The starting design was a 91-residue helical minibinder that laid its first two helices across strands and loops of the TRAM domain of RlmD, the 23S rRNA (uracil(1939)-C(5))-methyltransferase of Burkholderia thailandensis.

Target: ASHAGAATDRAPVLDIDSLDMEARGVGRAVDENGEPGKVIFVEGALPGERVTYSSFRRKPTYEQAQVVD

Starting design: SNEELAMRRFNQGIFIFRNMAKKQGVSRSLRLEYVRLIAKIFKQVMEQELEEARKRQGGDKGELSLEQVRKIMSIMKPVMIILFKEMVANQ

Modelled complex:
Amino acid sequence: ASHAGAATDRAPVLDIDSLDMEARGVGRAVDENGEPGKVIFVEGALPGERVTYSSFRRKPTYEQAQVVD
Amino acid sequence: SNEELAMRRFNQGIFIFRNMAKKQGVSRSLRLEYVRLIAKIFKQVMEQELEEARKRQGGDKGELSLEQVRKIMSIMKPVMIILFKEMVANQ
Repeated sequence: ASHAGAATDRAPVLDIDSLDMEARGVGRAVDENGEPGKVIFVEGALPGERVTYSSFRRKPTYEQAQVVD
Repeated sequence: SNEELAMRRFNQGIFIFRNMAKKQGVSRSLRLEYVRLIAKIFKQVMEQELEEARKRQGGDKGELSLEQVRKIMSIMKPVMIILFKEMVANQ
């Protein structure tokens, strides 16, 4: 458990690069150092968007999420 | 692979579709609805072509030919044009 004390009330943000065949937006999270992290599959996101998201499944190599307003 | 090529071409089309829809003032929810429909159709066309590739190649694995990628895109282009016109008419 890393510190969550740097958290504001901001939901995490992701740039969506593409759409998969299940119509999920696909993007790659960046870590605190700006390095590429996990692939995130975001339901309700469109390619070319910057969305806020909430993960509902987290695995070591990927996450599944939905867009949040 | 040619599957990856098809996915790239599909995504190029989706990006154009979304940008044109946004320019026409189409709501995000309606854009999402039509993008989901297009993706469903694309998935069906891809699956049909992969099945044809398996039959042609006589094995467990079928790989799309470049000709099949072109066929998929030739099917999808008019579908996307028709659906774009419907989406704009429905806004």

All structures and binding effects described here were computed, and none was measured in a laboratory.

Binder helix 1 covered target S18 to M21, P47 and G48. Helix 2 spanned the hydrophobic target residues L19, M21, A23 and L46, flanked by salt bridges from binder R28 to target E49 and from binder K43 to target E22. Each mutant was compared with the parent sequence, the best design up to that point.

The first mutant changed M to Y at position 7, N to I at 11, V to L at 35 and R to H at 36. Binder N11 had hydrogen-bonded to the target's L19 backbone, and the others touched target L19 to M21, A23 and L46. Predicted binding was greatly reduced, with no reliable pose. Isoleucine's side chain cannot hydrogen-bond, which may have contributed.

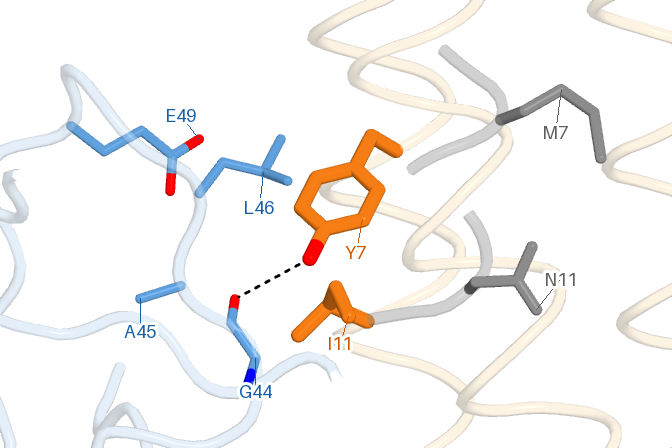
Changes M to Y at position 7 and N to I at 11 near target G44 to L46 and E49, with the old binder overlaid on the new pose (old side chains gray, new orange, target blue). Each close-up shows one of several predicted models, with close polar atoms joined by dashes; the text goes by what most predictions agree on, which may be fewer bonds.

Next came F to W at position 10, F to H at 15, R to H at 28 and F to Y at 42. The phenylalanines had covered target L19, P47, G48 and M21, while the arginine held E49 and the G44 backbone. This mutant ranked lower. Its placement was too uncertain to reveal a cause.

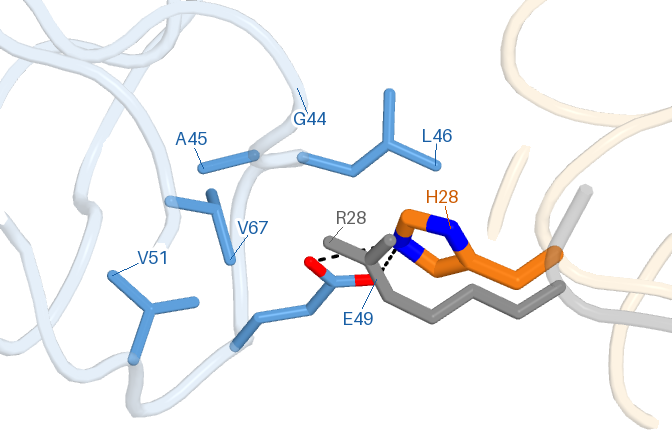
R to H at position 28, with target G44 to L46 and E49.

Another mutant changed A to S at position 21, R to I at 31 and M to Q at 87. Only R31, in helix 2, had reached the target, grazing L46 and E49. Predicted binding was greatly improved, and this became the parent sequence. Binder I31 settled against target L46, although binder F15 left target P47. A branched hydrocarbon plausibly suited the leucine better than a charged group, but that change was not tested alone.

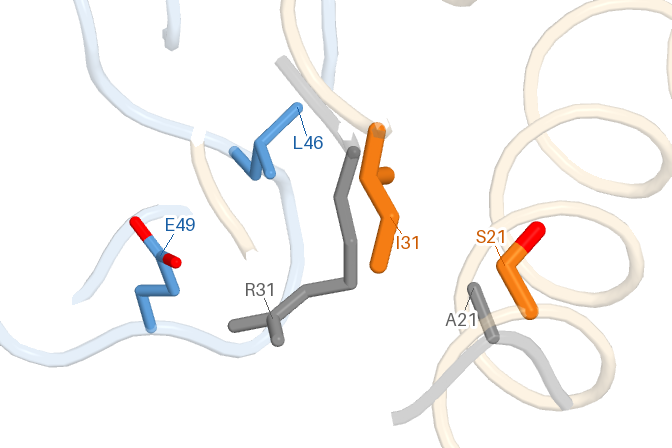
R to I at position 31 and A to S at 21, with target L46 and E49.

The changes M to F at position 7, I to S at 14, R to F at 18 and K to Y at 43 replaced residues touching target L19 to E22, L46 and P47. They were predicted to diminish binding sharply, and no dependable pose emerged. Losing the lysine's charge and the isoleucine's hydrophobic bulk may have mattered.

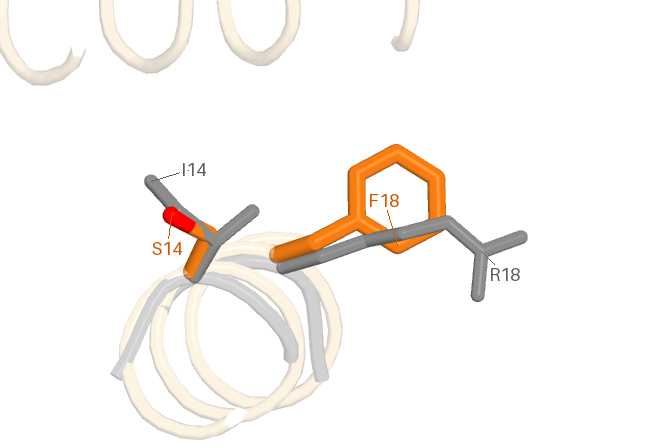
R to F at position 18 and I to S at 14, with the old binder overlaid on the new pose.

Within helix 2, a mutant changed R to L at position 28, I to Y at 31, R to M at 36 and M to F at 46, whose target partners included E49, L46, A23 and M21, respectively. It ranked far lower and could not be placed reliably, perhaps partly because leucine cannot form a salt bridge.

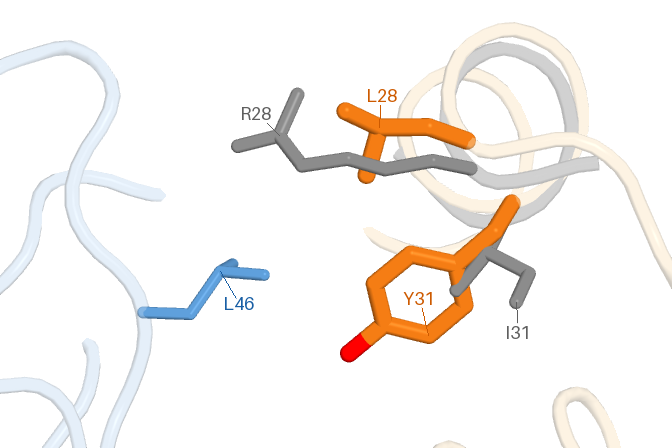
R to L at position 28 and I to Y at 31 near target L46, with the old binder overlaid.

The following mutant carried R to L at position 18, R to H at 28, R to K at 36 and Q to E at 48. The arginines had engaged target L46 and P47, G44 and E49, and A23, respectively, while the glutamine had no steady partner. Predicted binding was essentially unchanged, and the parent sequence stayed. Binder L18 lay against target L46 and P47, H28 hydrogen-bonded to target E49, and K36 still met target A23, so the new contacts may have offset those lost.

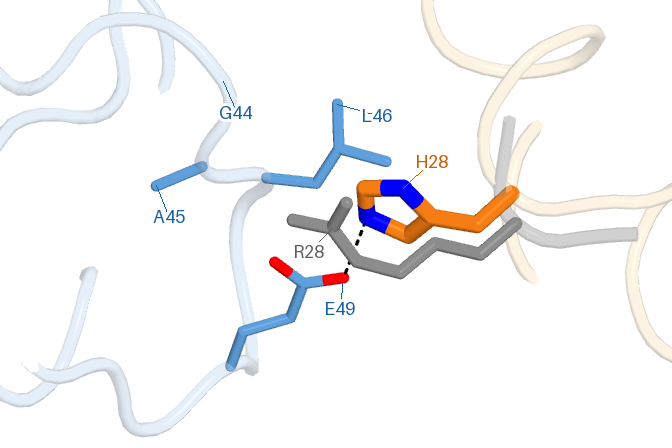
R to H at position 28, with target G44 to L46 and E49.

Changing M to Y at position 7, N to L at 11, R to H at 18 and R to M at 28 replaced a neighbor of target M21 and the hydrogen-bond partners of the target backbone at L19, P47 and G44. Predicted binding was much reduced, and the pose was uncertain. Weaker polar anchoring was a possible reason.

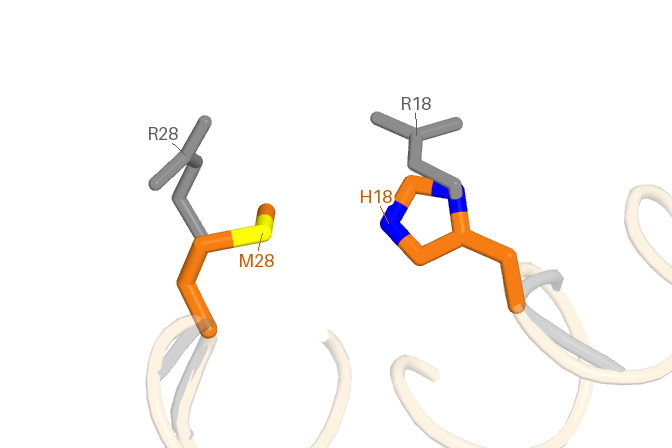
R to M at position 28 and R to H at 18, with the old binder overlaid.

Then came F to A at position 10, N to F at 11, L to T at 32 and K to W at 43, which had faced target S18, L19, G44, L46, M21 and E22. The mutant ranked far lower, without a trustworthy pose. Shrinking hydrophobic residues while replacing polar ones with rings probably spoiled the fit.

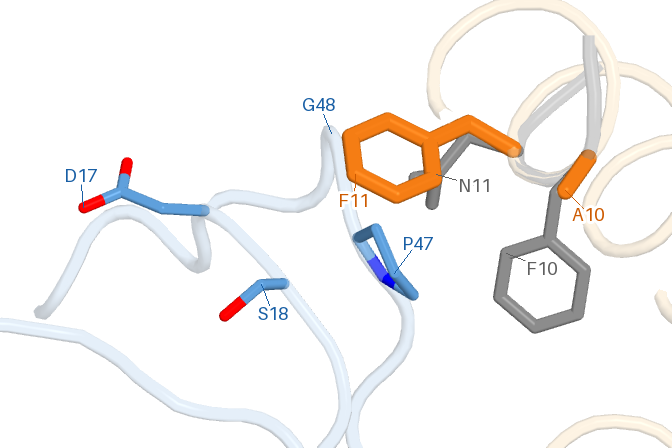
N to F at position 11 and F to A at 10 near target D17, S18, P47 and G48, with the old binder overlaid.

A further mutant changed M to N at position 7, N to Y at 11, F to W at 42 and K to I at 43. Binder N11 had met target S18 and L19, and the rest surrounded target M21. This was predicted to diminish binding greatly. No pose was convincing, possibly because the pocket for that methionine was disrupted.

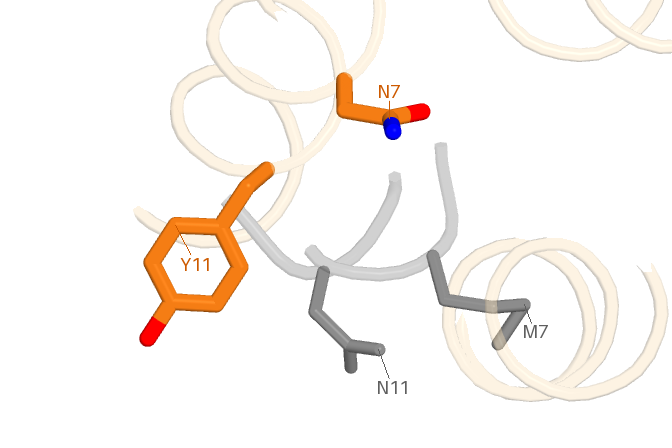
N to Y at position 11 and M to N at 7, with the old binder overlaid.

The next changes were M to R at position 7, F to I at 10, R to I at 28 and R to N at 36, whose old residues had contacted target L19 to M21, A23, G44 and E49. Predicted binding was sharply reduced, with the placement left in doubt. Removing the charge opposite target E49 may have played a part.

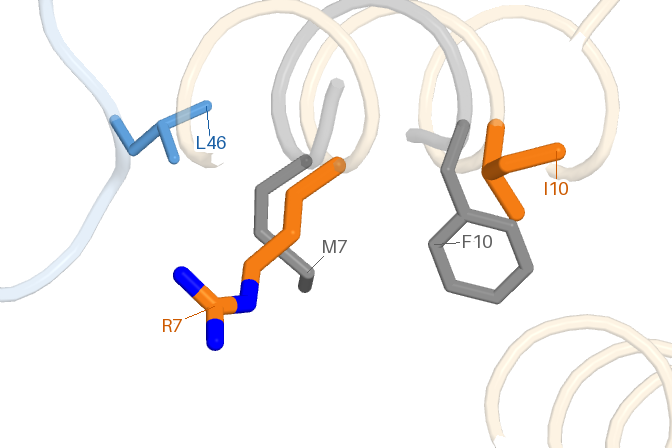
M to R at position 7 and F to I at 10 near target L46, with the old binder overlaid.

The changes R to L at position 18 and Q to E at 48 returned, now with P to G at 78 and I to R at 82 in helix 3. Only the old arginine had held the target, at L46 and the P47 backbone. Predicted binding was improved, and all four changes entered the parent sequence. Binder L18 traded the hydrogen bond for nonpolar contact with target L46 and P47, while binder I14 left P47. Leucine seemed suited to this patch, but its earlier appearance had brought no net gain, so the accompanying changes probably mattered.

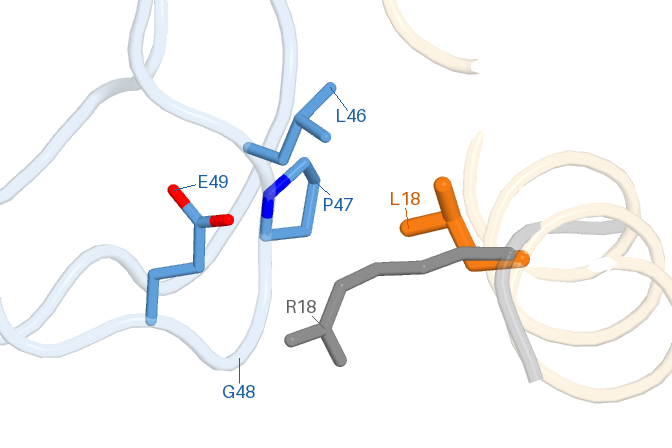
R to L at position 18, with target L46 to E49.

Another mutant changed N to Q at position 11, F to N at 15, L to M at 50 and K to R at 77. Binder N11 had met target S18 and L19, F15 again lay on target P47, and the others had no regular contact. It ranked lower. Binder Q11 kept the backbone hydrogen bond, but N15 only grazed target P47, suggesting that the aromatic ring had been useful.

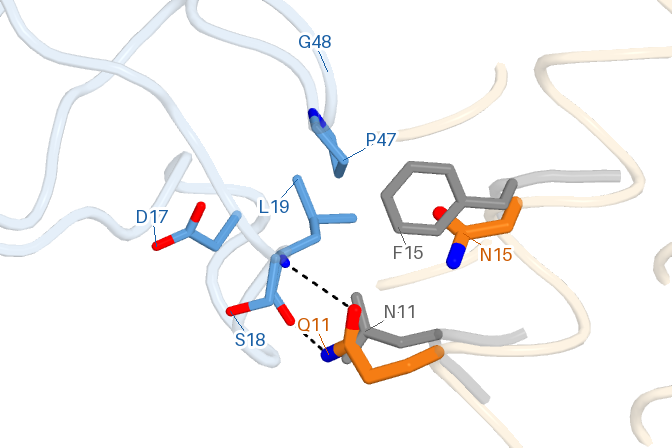
N to Q at position 11 and F to N at 15, with target D17 to L19, P47 and G48.

The changes E to A at position 4, L to K at 37, K to A at 40 and I to V at 41 involved residues without lasting target contacts. They were predicted to boost binding slightly and joined the parent sequence. The replacements also stayed off the interface, so contacts did not explain the gain.

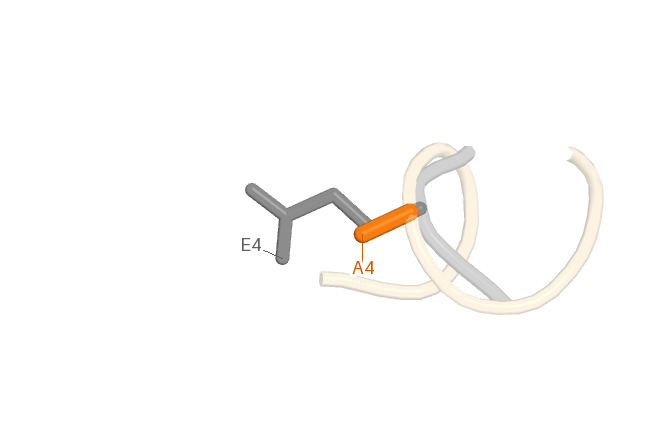
E to A at position 4, with no target residue nearby.

Next were L to F at position 18, R to K at 28, L to T at 32 and K to H at 43. The first three had surrounded target L46, with R28 also bridging to target E49, and K43 had paired with target E22. Predicted binding was greatly reduced, and no credible pose remained. Shorter side chains at 28 and 43 may have reached the glutamates less well.

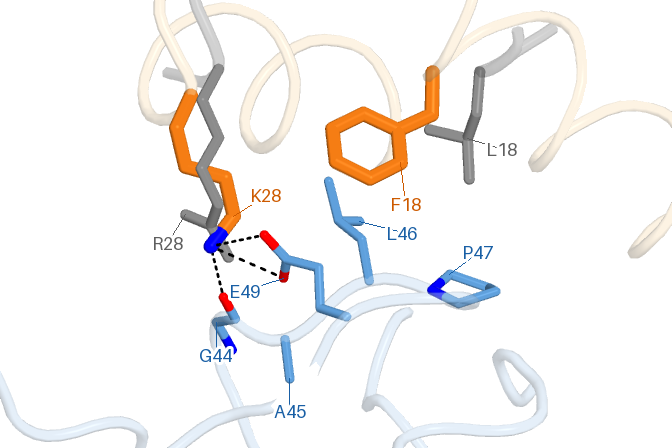
R to K at position 28 and L to F at 18, with target G44 to P47 and E49.

One mutant combined R to H at position 28 with three reversions, L to R at 18, G to P at 78 and R to I at 82. Only L18 and R28 had engaged the target, at G44, L46, P47 and E49. It ranked far lower. Binder R18 took over the salt bridge to target E49, and H28 hydrogen-bonded to that glutamate but not to target G44. Histidine had been tolerated alongside L18, so the combination was probably responsible.

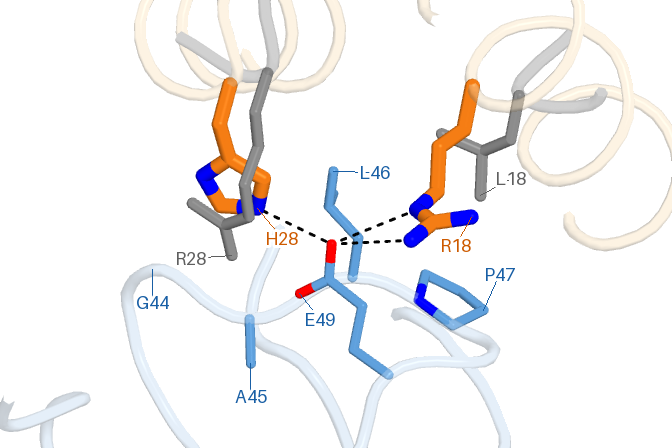
R to H at position 28 and L to R at 18, with target G44 to P47 and E49.

Changing M to L at position 7, F to D at 10 and R to Y at 36 replaced neighbors of target M21, L19 and A23, respectively. Predicted binding was reduced. Binder L7 and Y36 kept those partners, and Y36 added a hydrogen bond to the target's G44 backbone, but neither D10 nor V35 held target L19. A carboxylate was probably a poor match for that leucine.

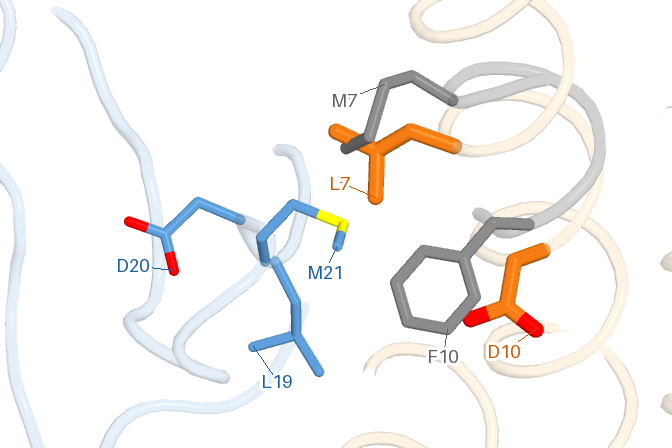
M to L at position 7 and F to D at 10, with target L19 to M21.

Then came M to A at position 7, R to N at 28, K to F at 43 and M to Y at 46. The methionines had flanked target M21, and the basic residues had paired with target E49 and E22. This mutant ranked far lower and lacked a reliable pose, plausibly because neither salt bridge could form.

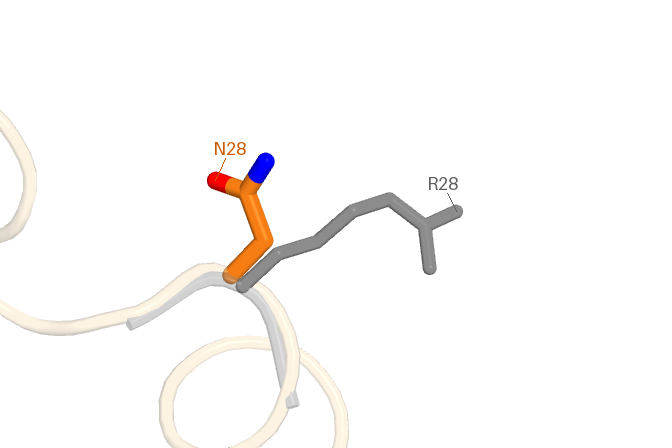
R to N at position 28, with the old binder overlaid.

The changes M to K at position 20, Q to K at 24 and D to E at 60 fell in helix 1 and a loop, at sites without steady target partners. Predicted binding was about the same, and the parent sequence was retained. The new residues found no partners either.

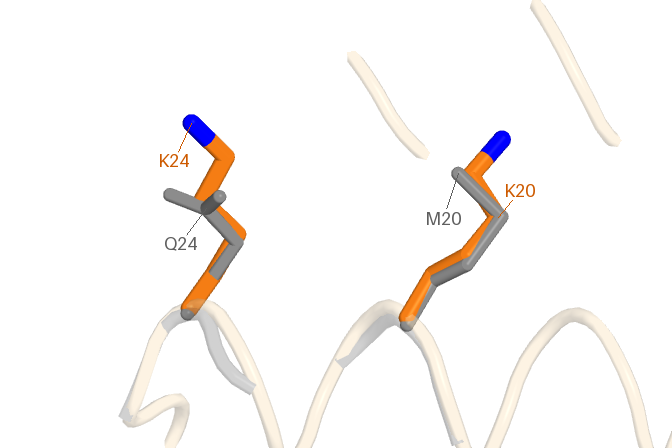
M to K at position 20 and Q to K at 24, with no target residue nearby.

A further mutant changed M to H at position 7, F to D at 10, I to F at 14 and F to Y at 42, all neighbors of target L19 or M21. It was predicted to diminish binding greatly. Binder F14 and Y42 kept their contacts, but D10 lost target L19, and H7 left target M21, merely brushing L19 and D20. Poorer burial of the target's hydrophobic side chains was a likely cause.

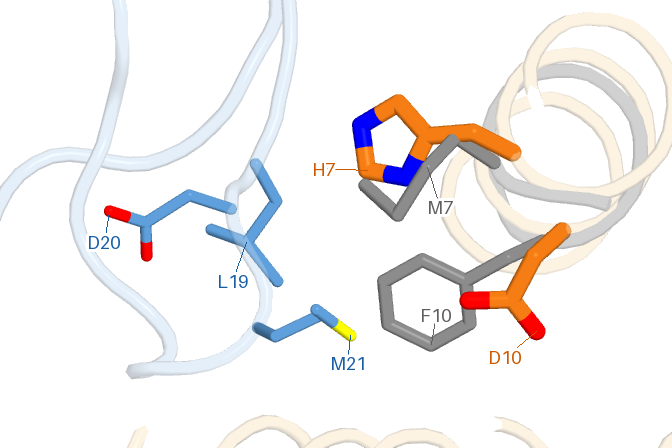
M to H at position 7 and F to D at 10, with target L19 to M21.

The best design overall ranked far higher than the start and carried the new residues A4, L18, S21, I31, K37, A40, V41, E48, G78, R82 and Q87. Its interface was predicted with confidence, although of these only L18 remained in steady contact with the target.

Final design: SNEALAMRRFNQGIFIFLNMSKKQGVSRSLILEYVRKIAAVFKQVMEEELEEARKRQGGDKGELSLEQVRKIMSIMKGVMIRLFKEQVANQ

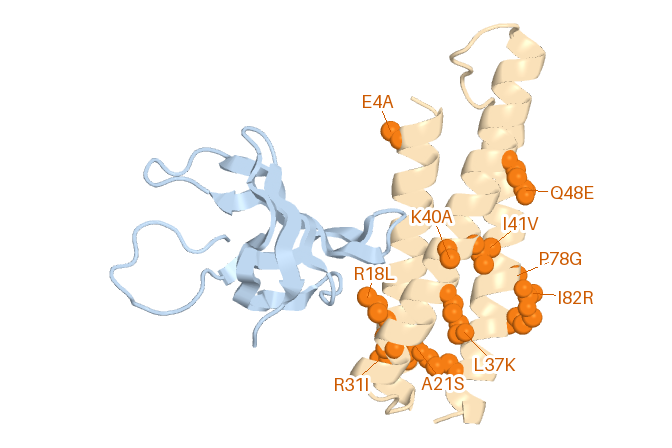
The final complex, with the target pale blue, the binder pale orange and the side chains that differ from the start as orange spheres.

For this target, the predictions favored a hydrophobic face with polar anchors. Binder F10, I14 and V35 covered target L19, binder M7, F42 and M46 enclosed target M21, and binder R36 and A39 met target A23. Aliphatic residues at 18, 31 and 32 appeared to suit the region around target L46. The anchors were an amide at 11 for the target's L19 backbone, arginine at 28 for target E49 and the G44 backbone, and lysine at 43 for target E22. The predictions disfavored nonpolar or large aromatic replacements of those anchors, aspartate at 10, and polar residues at 14, 15 or 32, although every such change was tested only in combination with others.